# Replacing residues in a minibinder against a DUF488 protein

The target was a bacterial DUF488 domain-containing protein.

Target sequence: MLKLKRVYDGVSQQDGKRILVDGVWPRGIKKEDLEHDEWYKDIAPSADLRKWFDHDADKWEEFKKKYKKELKNQKELVDKIKEDADGHNVTLLYAAKETEHNQAVVIKEYIDGK

Starting binder sequence: QSEEERRELLLRIKREILRLLVRFIEENGSISESIFDDFAEVAEDIFFENDFFDEGNDFLDELEEILEEEELFQ

Computed backbone of the complex, before any changes:
């Protein structure tokens, strides 16, 4: 099962494999303090796309469309997440305060076939 | 590399990164969170390549705190 969680929320045994999907390391967390199995830095939105979006909710639908195009170029990482989530829990970790309009939501939609 | 040489390298990297950030703010008046994230991504690459993971992240945390306190985020 593919799940989403902020890095600042608590760790649960039900998280399963924990994958950081930010392009930048989370502020305020030391390397040893973030419980994670992988950092898929390259799956994150491009710097240009992040700057253009700038957390603007009015751009959300266009952001999803643009970012899904970028995800087509990250097939290896996307396929790893799909394989790991087949029969096991996988949690995508993100730092953004916005829980509904972030890159982890789009990755989940992409993998779910939406 | 001696501990002193490593310390000098870390200080040199911090100074250069700080100089670039200050120049950006002087030219623009403020910085957005997304532009700071782009800046941080580049800075992280430099720090991590030189084995300064926690030192670099601590420095970037300090910079973010200063920008918040000075109200320099737009």
């Amino acid at each position: 099962m593919l799940k989403l969680k902020r890095v600042y929320d608590g760790v649960s045994q039900q998280d399963g494999k924990r994958i950081l999907v930010d392009g930048v390391w989370p502020r305020g967390i030391k390397k040893e303090d973030l419980e994670h199995d992988e950092w898929y830095k390259d799956i994150a939105p491009s710097a240009d796309l992040r700057k253009w979006f700038d957390h603007d909710a009015d751009k959300w639908e266009e952001f999803k469309k643009k970012y899904k195009k970028e995800l087509k170029n990250q097939k290896e990482l996307v396929d790893k997440i799909k394989e790991d989530a087949d029969g096991h829990n996988v949690t995508l970790l993100y730092a953004a305060k916005e829980t509904e309009h972030n890159q982890a939501v789009v990755i989940k939609e992409y993998i779910d076939g939406k | 590399q001696s501990e002193e040489e490593r310390r000098e390298l870390l200080l040199r990297i911090k100074r250069e990164i700080l100089r670039l950030l200050v120049r950006f703010i002087e030219e623009n008046g403020s910085i957005s969170e997304s532009i700071f994230d782009d800046f941080a991504e580049v800075a992280e690459d430099i720090f991590f390549e030189n084995d300064f993971f926690d030192e670099g992240n601590d420095f970037l945390d300090e910079l973010e705190e200063i920008l918040e306190e000075e109200e320099l985020f737009q």

All structures and binding outcomes described here were computed rather than measured.

Mutant 1. With glutamate 44 changed to phenylalanine, the binder was predicted to grip the target far worse. Glu44, on the binder's second helix, had rested against target Val24 and Trp25, hydrogen-bonded to the Trp25 backbone and formed a salt bridge with Arg27. The mutant could not be placed reliably, perhaps because a bulky, nonpolar ring cannot supply that hydrogen bond.

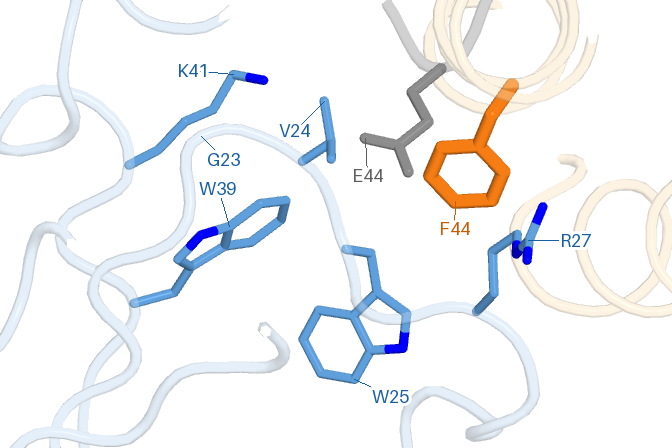
Glutamate 44 (gray) to phenylalanine (orange), with target residues including Val24, Trp25 and Arg27 in blue. Each close-up shows one of several predicted models, with close polar atoms joined by dashes; only those that persist from model to model count as bonds in the text.

Mutant 2. Upon changing leucine 60 to phenylalanine, the modelled complex formed far less readily. Leu60, on the binder's third helix, had leaned on target Arg27. The larger ring may not have fitted there, although no dependable bound structure emerged to show it.

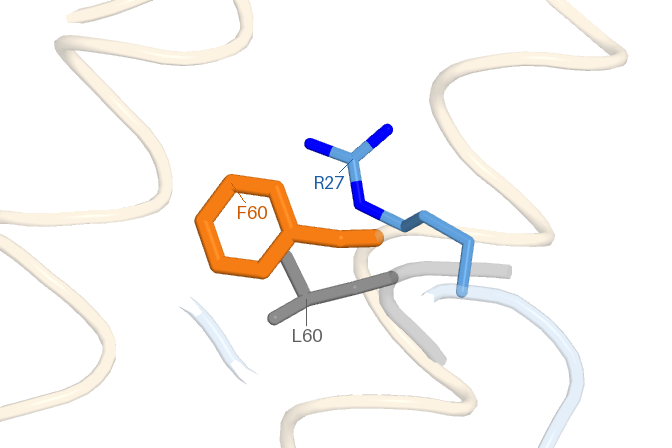
Leucine 60 to phenylalanine, beside target Arg27.

Mutant 3. In the phenylalanine 53 to tyrosine mutant, the binder's predicted hold was far weaker. Phe53, on the third helix, had nestled against target Trp25 and Lys31. Tyrosine adds only a hydroxyl, which can be costly to bury without a partner, but the mutant's position was too uncertain to confirm this explanation.

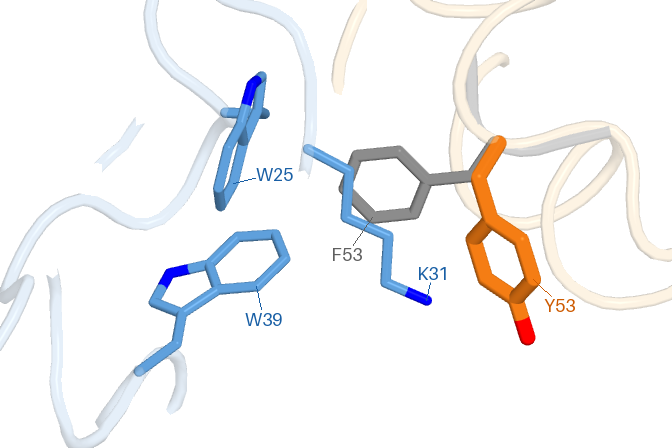
Phenylalanine 53 to tyrosine, overlaid on the earlier design's pose, with target Trp25, Lys31 and Trp39.

Mutant 4. The computed verdict on alanine 40 to valine was improved binding. Ala40, on the second helix, had only grazed target Val24, whereas valine settled against it. The added hydrophobic contact probably outweighed a loosening between binder Leu60 and target Arg27. This became the best design so far, and Val40 was carried forward.

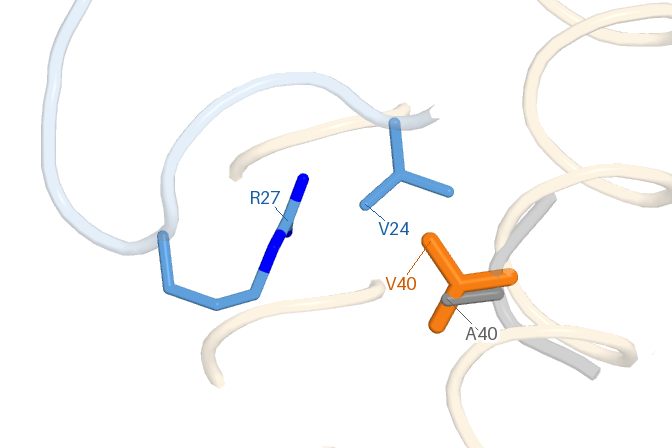
Alanine 40 to valine, with target Val24 and Arg27.

Mutant 5. Compared with the best design so far, glutamate 44 to asparagine came out strongly negative for predicted binding. No convincing bound arrangement was found. Asparagine is polar but a carbon shorter than glutamate, so it may have fallen short of the target's Trp25 backbone and offered less surface to Val24.

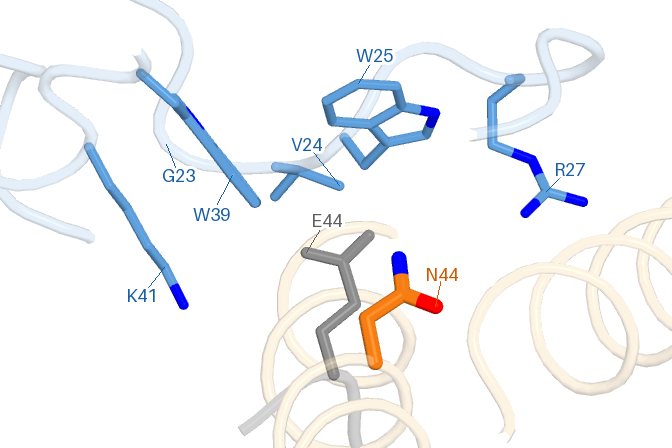
Glutamate 44 to asparagine, near target Val24, Trp25 and Arg27.

Mutant 6. With phenylalanine 48 changed to arginine, the binder was expected to grip far worse. Phe48, on the second helix, had lain against target Trp39, and the mutant had no well-defined placement. A flexible, charged side chain was probably a poor substitute in this aromatic pairing, particularly with target Lys41 nearby.

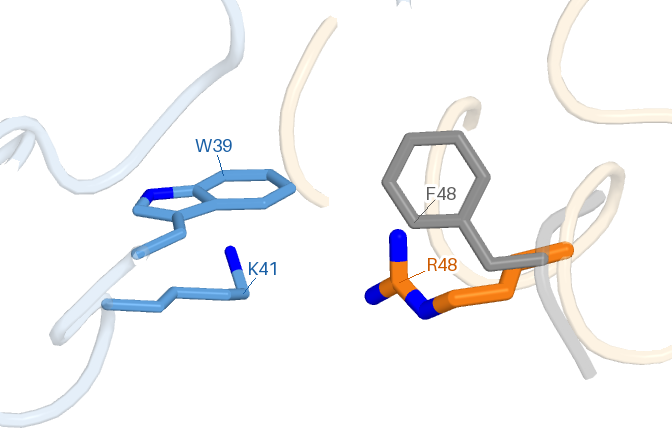
Phenylalanine 48 to arginine, with target Trp39 and Lys41.

Mutant 7. After the replacement of glutamate 41 with lysine, the complex was predicted to form less readily. Binder Glu41, on the second helix, had touched target Val24 and made a salt bridge with Arg50. Lysine kept the Val24 contact, lost the bridge and lay against the target's own Lys41. Putting a positive charge among positive neighbours likely explained the decline.

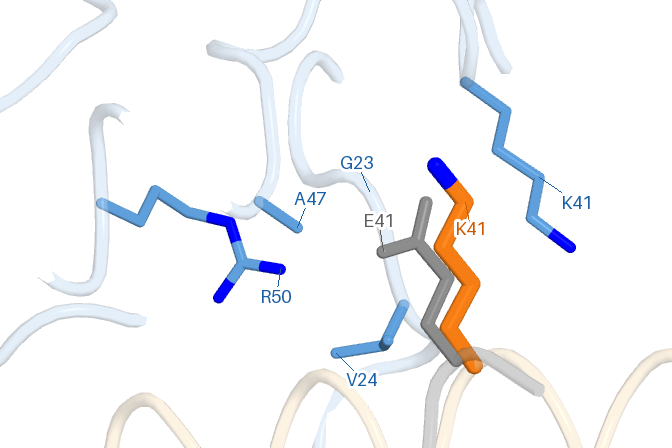
Glutamate 41 to lysine, near target Val24, Lys41 and Arg50.

Mutant 8. In the asparagine 57 to glutamine mutant, the modelled hold was weaker. This third-helix residue still met target Trp25 and hydrogen-bonded to Arg27 through its side chain. However, its backbone hydrogen bond to Arg27 disappeared, as did binder Asp61's packing against that arginine. The extra length may have nudged the helix away from the target loop.

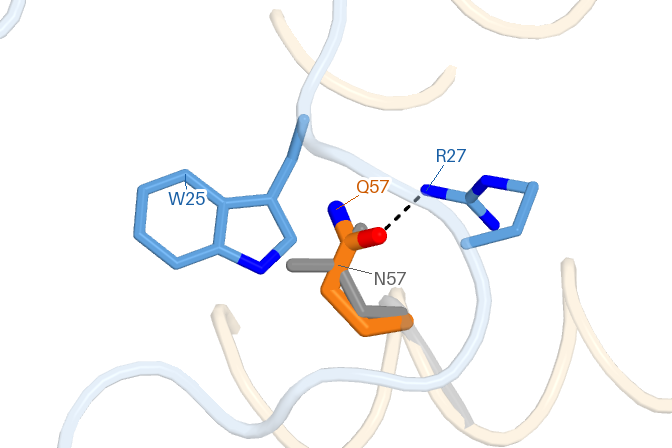
Asparagine 57 to glutamine, with target Trp25 and Arg27.

Mutant 9. The predicted verdict on glutamate 44 to phenylalanine, now in the design carrying Val40, was sharply reduced binding. Once again, the binder had no trustworthy position on the target. Better packing a helical turn away evidently could not make up for exchanging glutamate's polar contacts for a ring.

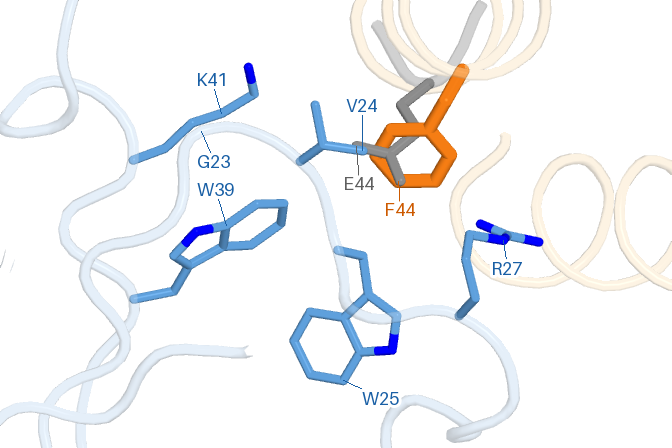
Glutamate 44 to phenylalanine, shown with target Val24, Trp25 and Arg27.

Mutant 10. Computed against the best design so far, serine 34 to phenylalanine was negative for binding. Ser34, on the second helix, had touched target Lys51 and hydrogen-bonded to target Asp54. Phenylalanine gave these up to lie against target Arg50, which suggested that a small polar group was worth more here than extra bulk.

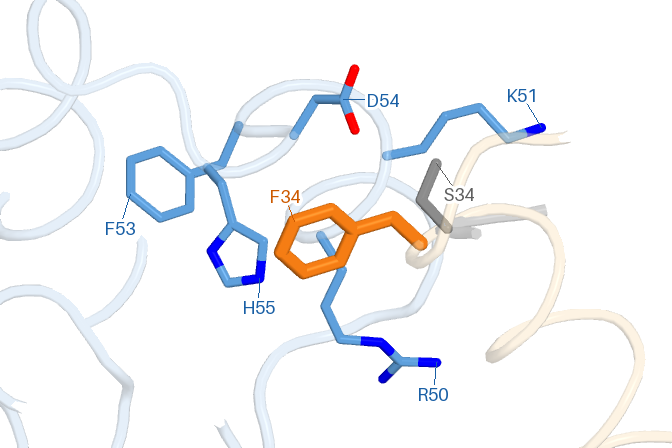
Serine 34 to phenylalanine, near target Arg50, Lys51 and Asp54.

Mutant 11. With aspartate 61 changed to asparagine, the predicted grip was far worse. Asp61, on the third helix, had packed and formed a salt bridge with target Arg27 while hydrogen-bonding to the Gly28 backbone. Asparagine is about the same size, but neutral and a weaker hydrogen-bond acceptor. Either difference could have mattered, and the mutant complex was too uncertain to separate them.

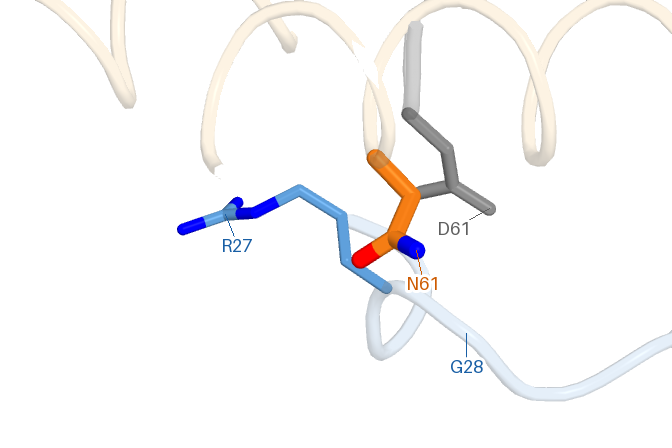
Aspartate 61 to asparagine, with target Arg27 and Gly28.

Mutant 12. Upon changing leucine 60 to tryptophan, the computed complex formed far less readily. Leu60 only brushed target Arg27 in the best design so far, yet the mutant found no reliable fit. So light a contact did not explain the loss, though the earlier phenylalanine result also pointed to an intolerance of large rings.

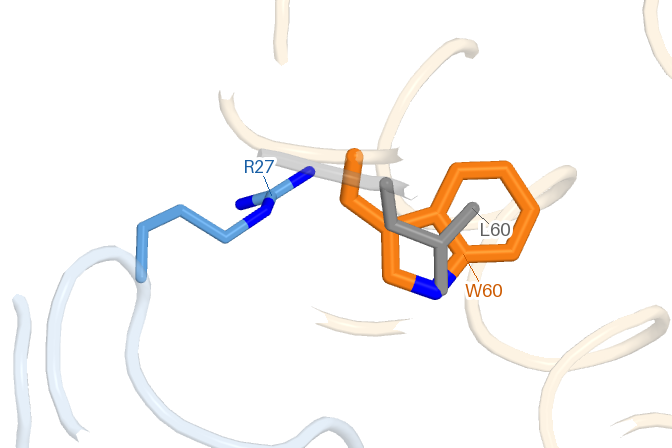
Leucine 60 to tryptophan, beside target Arg27.

Mutant 13. In the aspartate 37 to tyrosine mutant, the binder's predicted hold was stronger. Asp37, on the second helix, had scarcely reached target Val24 and Arg50. Tyrosine pressed against both and hydrogen-bonded to the backbone of target Gly23 and Val24, while the backbone of binder Ser34 gained a hydrogen bond to Arg50. A long ring with a polar tip seemed to span a gap that aspartate had left open. Tyr37 joined Val40 in the best design so far.

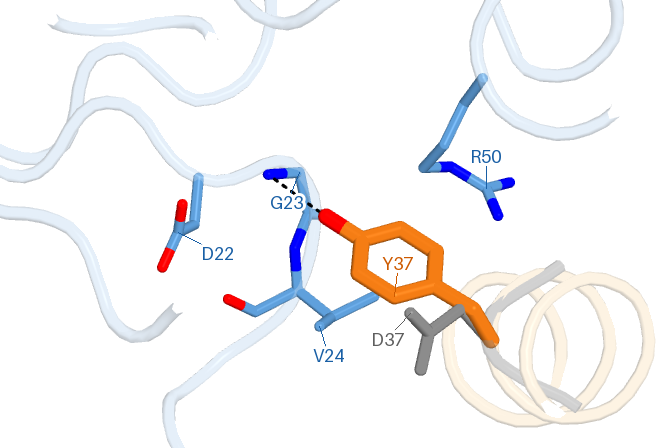
Aspartate 37 to tyrosine, near target Gly23, Val24 and Arg50.

Mutant 14. The modelled verdict on aspartate 61 to serine was greatly reduced binding. The binder could no longer be positioned with any certainty. Serine, like asparagine, lacks the carboxylate that had engaged target Arg27 and the Gly28 backbone, strengthening the inference that this group mattered.

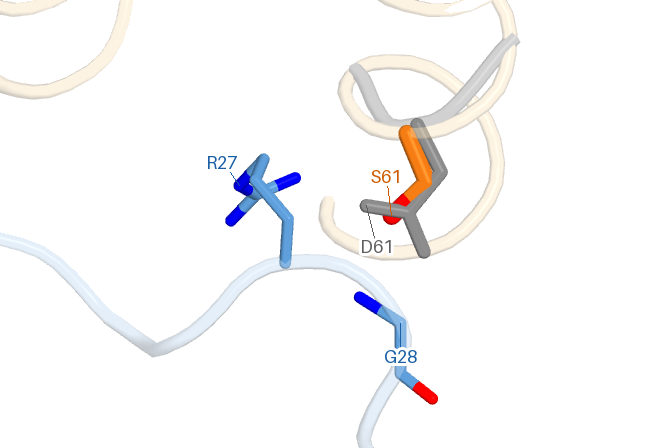
Aspartate 61 to serine, overlaid on the earlier design's pose, with target Arg27 and Gly28.

Mutant 15. Set against the best design so far, glutamate 44 to arginine was strongly negative for computed binding. No credible complex emerged. Arginine was probably too long to reproduce glutamate's fit against target Val24 and Trp25, and it would have brought positive charge close to target Arg27 and Lys41.

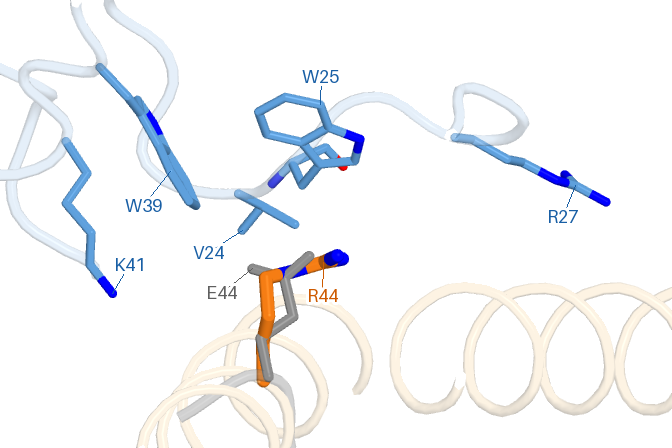
Glutamate 44 to arginine, near target Trp25, Arg27 and Lys41.

Mutant 16. With glutamate 44 changed to glutamine, the binder was predicted to grip far better. Glutamine kept the packing against target Val24 and Trp25 and the hydrogen bond to the Trp25 backbone, giving up the salt bridge with Arg27. Elsewhere, binder Asn57 lost its hydrogen bonds to that arginine, and Asp61 its salt bridge. In exchange, binder Glu64 and Glu68 formed salt bridges with it, and binder Glu41 paired with target Lys41. Given the phenylalanine, asparagine and arginine results, position 44 appeared to need glutamate's length and a polar tip rather than its charge. The gain may have come from the rearranged charge pairs, and Gln44 was carried forward.

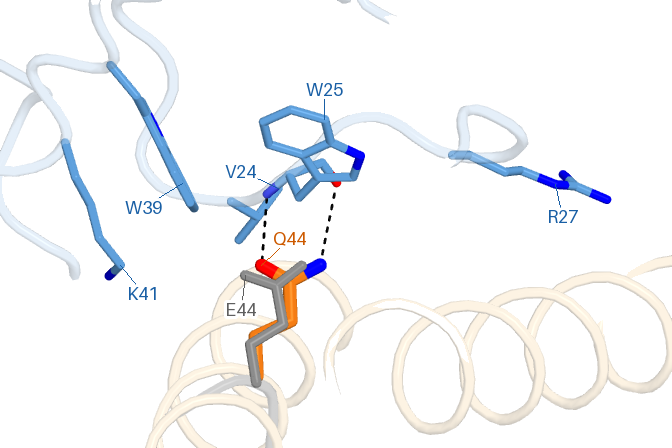
Glutamate 44 to glutamine, near target Val24, Trp25 and Arg27.

Mutant 17. Upon changing phenylalanine 59 to tyrosine, the modelled complex formed about as readily. Neither side chain at this third-helix position made lasting contact with the target, so the hydroxyl presumably had little to alter. The best design so far kept Phe59.

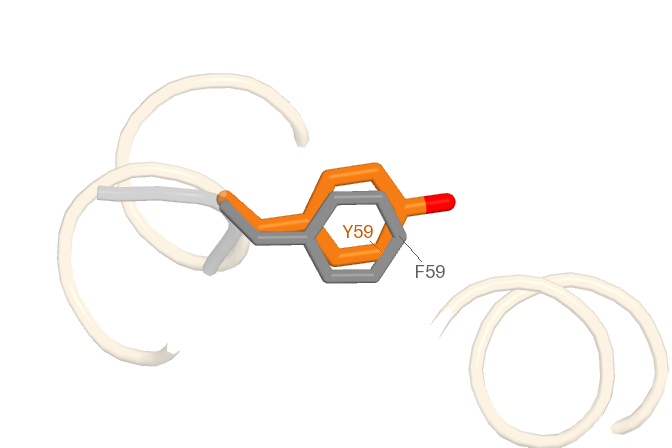
Phenylalanine 59 to tyrosine, with no target residue near enough to draw.

Mutant 18. In the tyrosine 37 to phenylalanine mutant, the predicted hold was weaker. The ring still lay against target Val24 and Arg50, but the hydrogen bond to the Gly23 backbone was gone. Because only the hydroxyl had been removed, that bond likely supplied part of tyrosine's advantage. Tyr37 stayed.

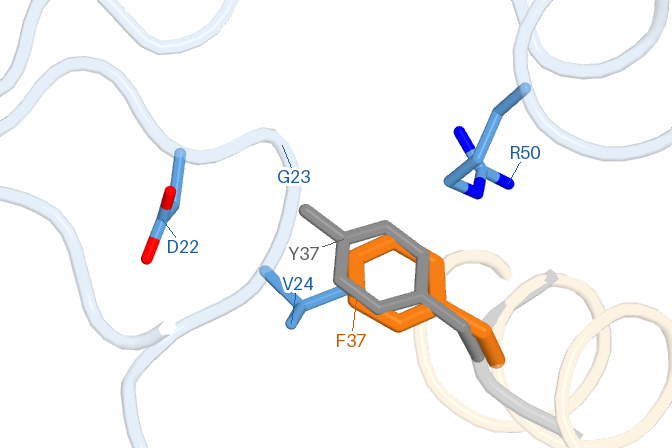
Tyrosine 37 to phenylalanine, near target Gly23, Val24 and Arg50.

The best design overall was mutant 16, which combined aspartate 37 to tyrosine, alanine 40 to valine and glutamate 44 to glutamine. It was predicted to bind far better than the starting design, with a confidently modelled interface.

Final binder sequence: QSEEERRELLLRIKREILRLLVRFIEENGSISESIFYDFVEVAQDIFFENDFFDEGNDFLDELEEILEEEELFQ

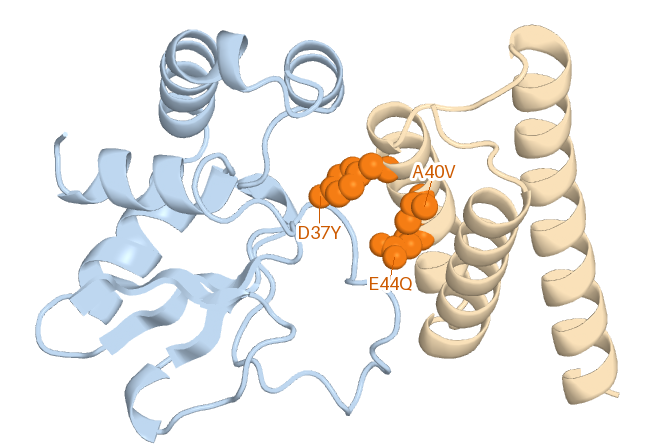
The whole final complex, with the target in pale blue, the binder in pale orange and the replaced side chains as orange spheres.

For this target, the predictions favored a second helix that fitted closely against the Gly23 to Trp25 loop and hydrogen-bonded to its backbone. On the binder, that meant a hydroxyl-bearing ring at 37, a compact hydrophobic side chain at 40 and glutamine at 44. Phenylalanines at 48 and 53 covered target Trp39 and Trp25 respectively, and short polar residues suited positions 34 and 57.

Around this core, the predictions favored acidic side chains facing the target's arginines and lysines. Binder Glu41 and Asp61 outperformed their replacements, although Asp61 was tested only before it lost its salt bridge. Binder Asp38, Asp45, Asp58, Glu64 and Glu68 also formed modelled salt bridges but were never varied. The changes to avoid, on these predictions, were positive charge at 41, 44 or 48, aromatic rings at 34, 44 or 60, a shorter side chain at 44, a longer one at 57 and a hydroxyl on the ring at 53.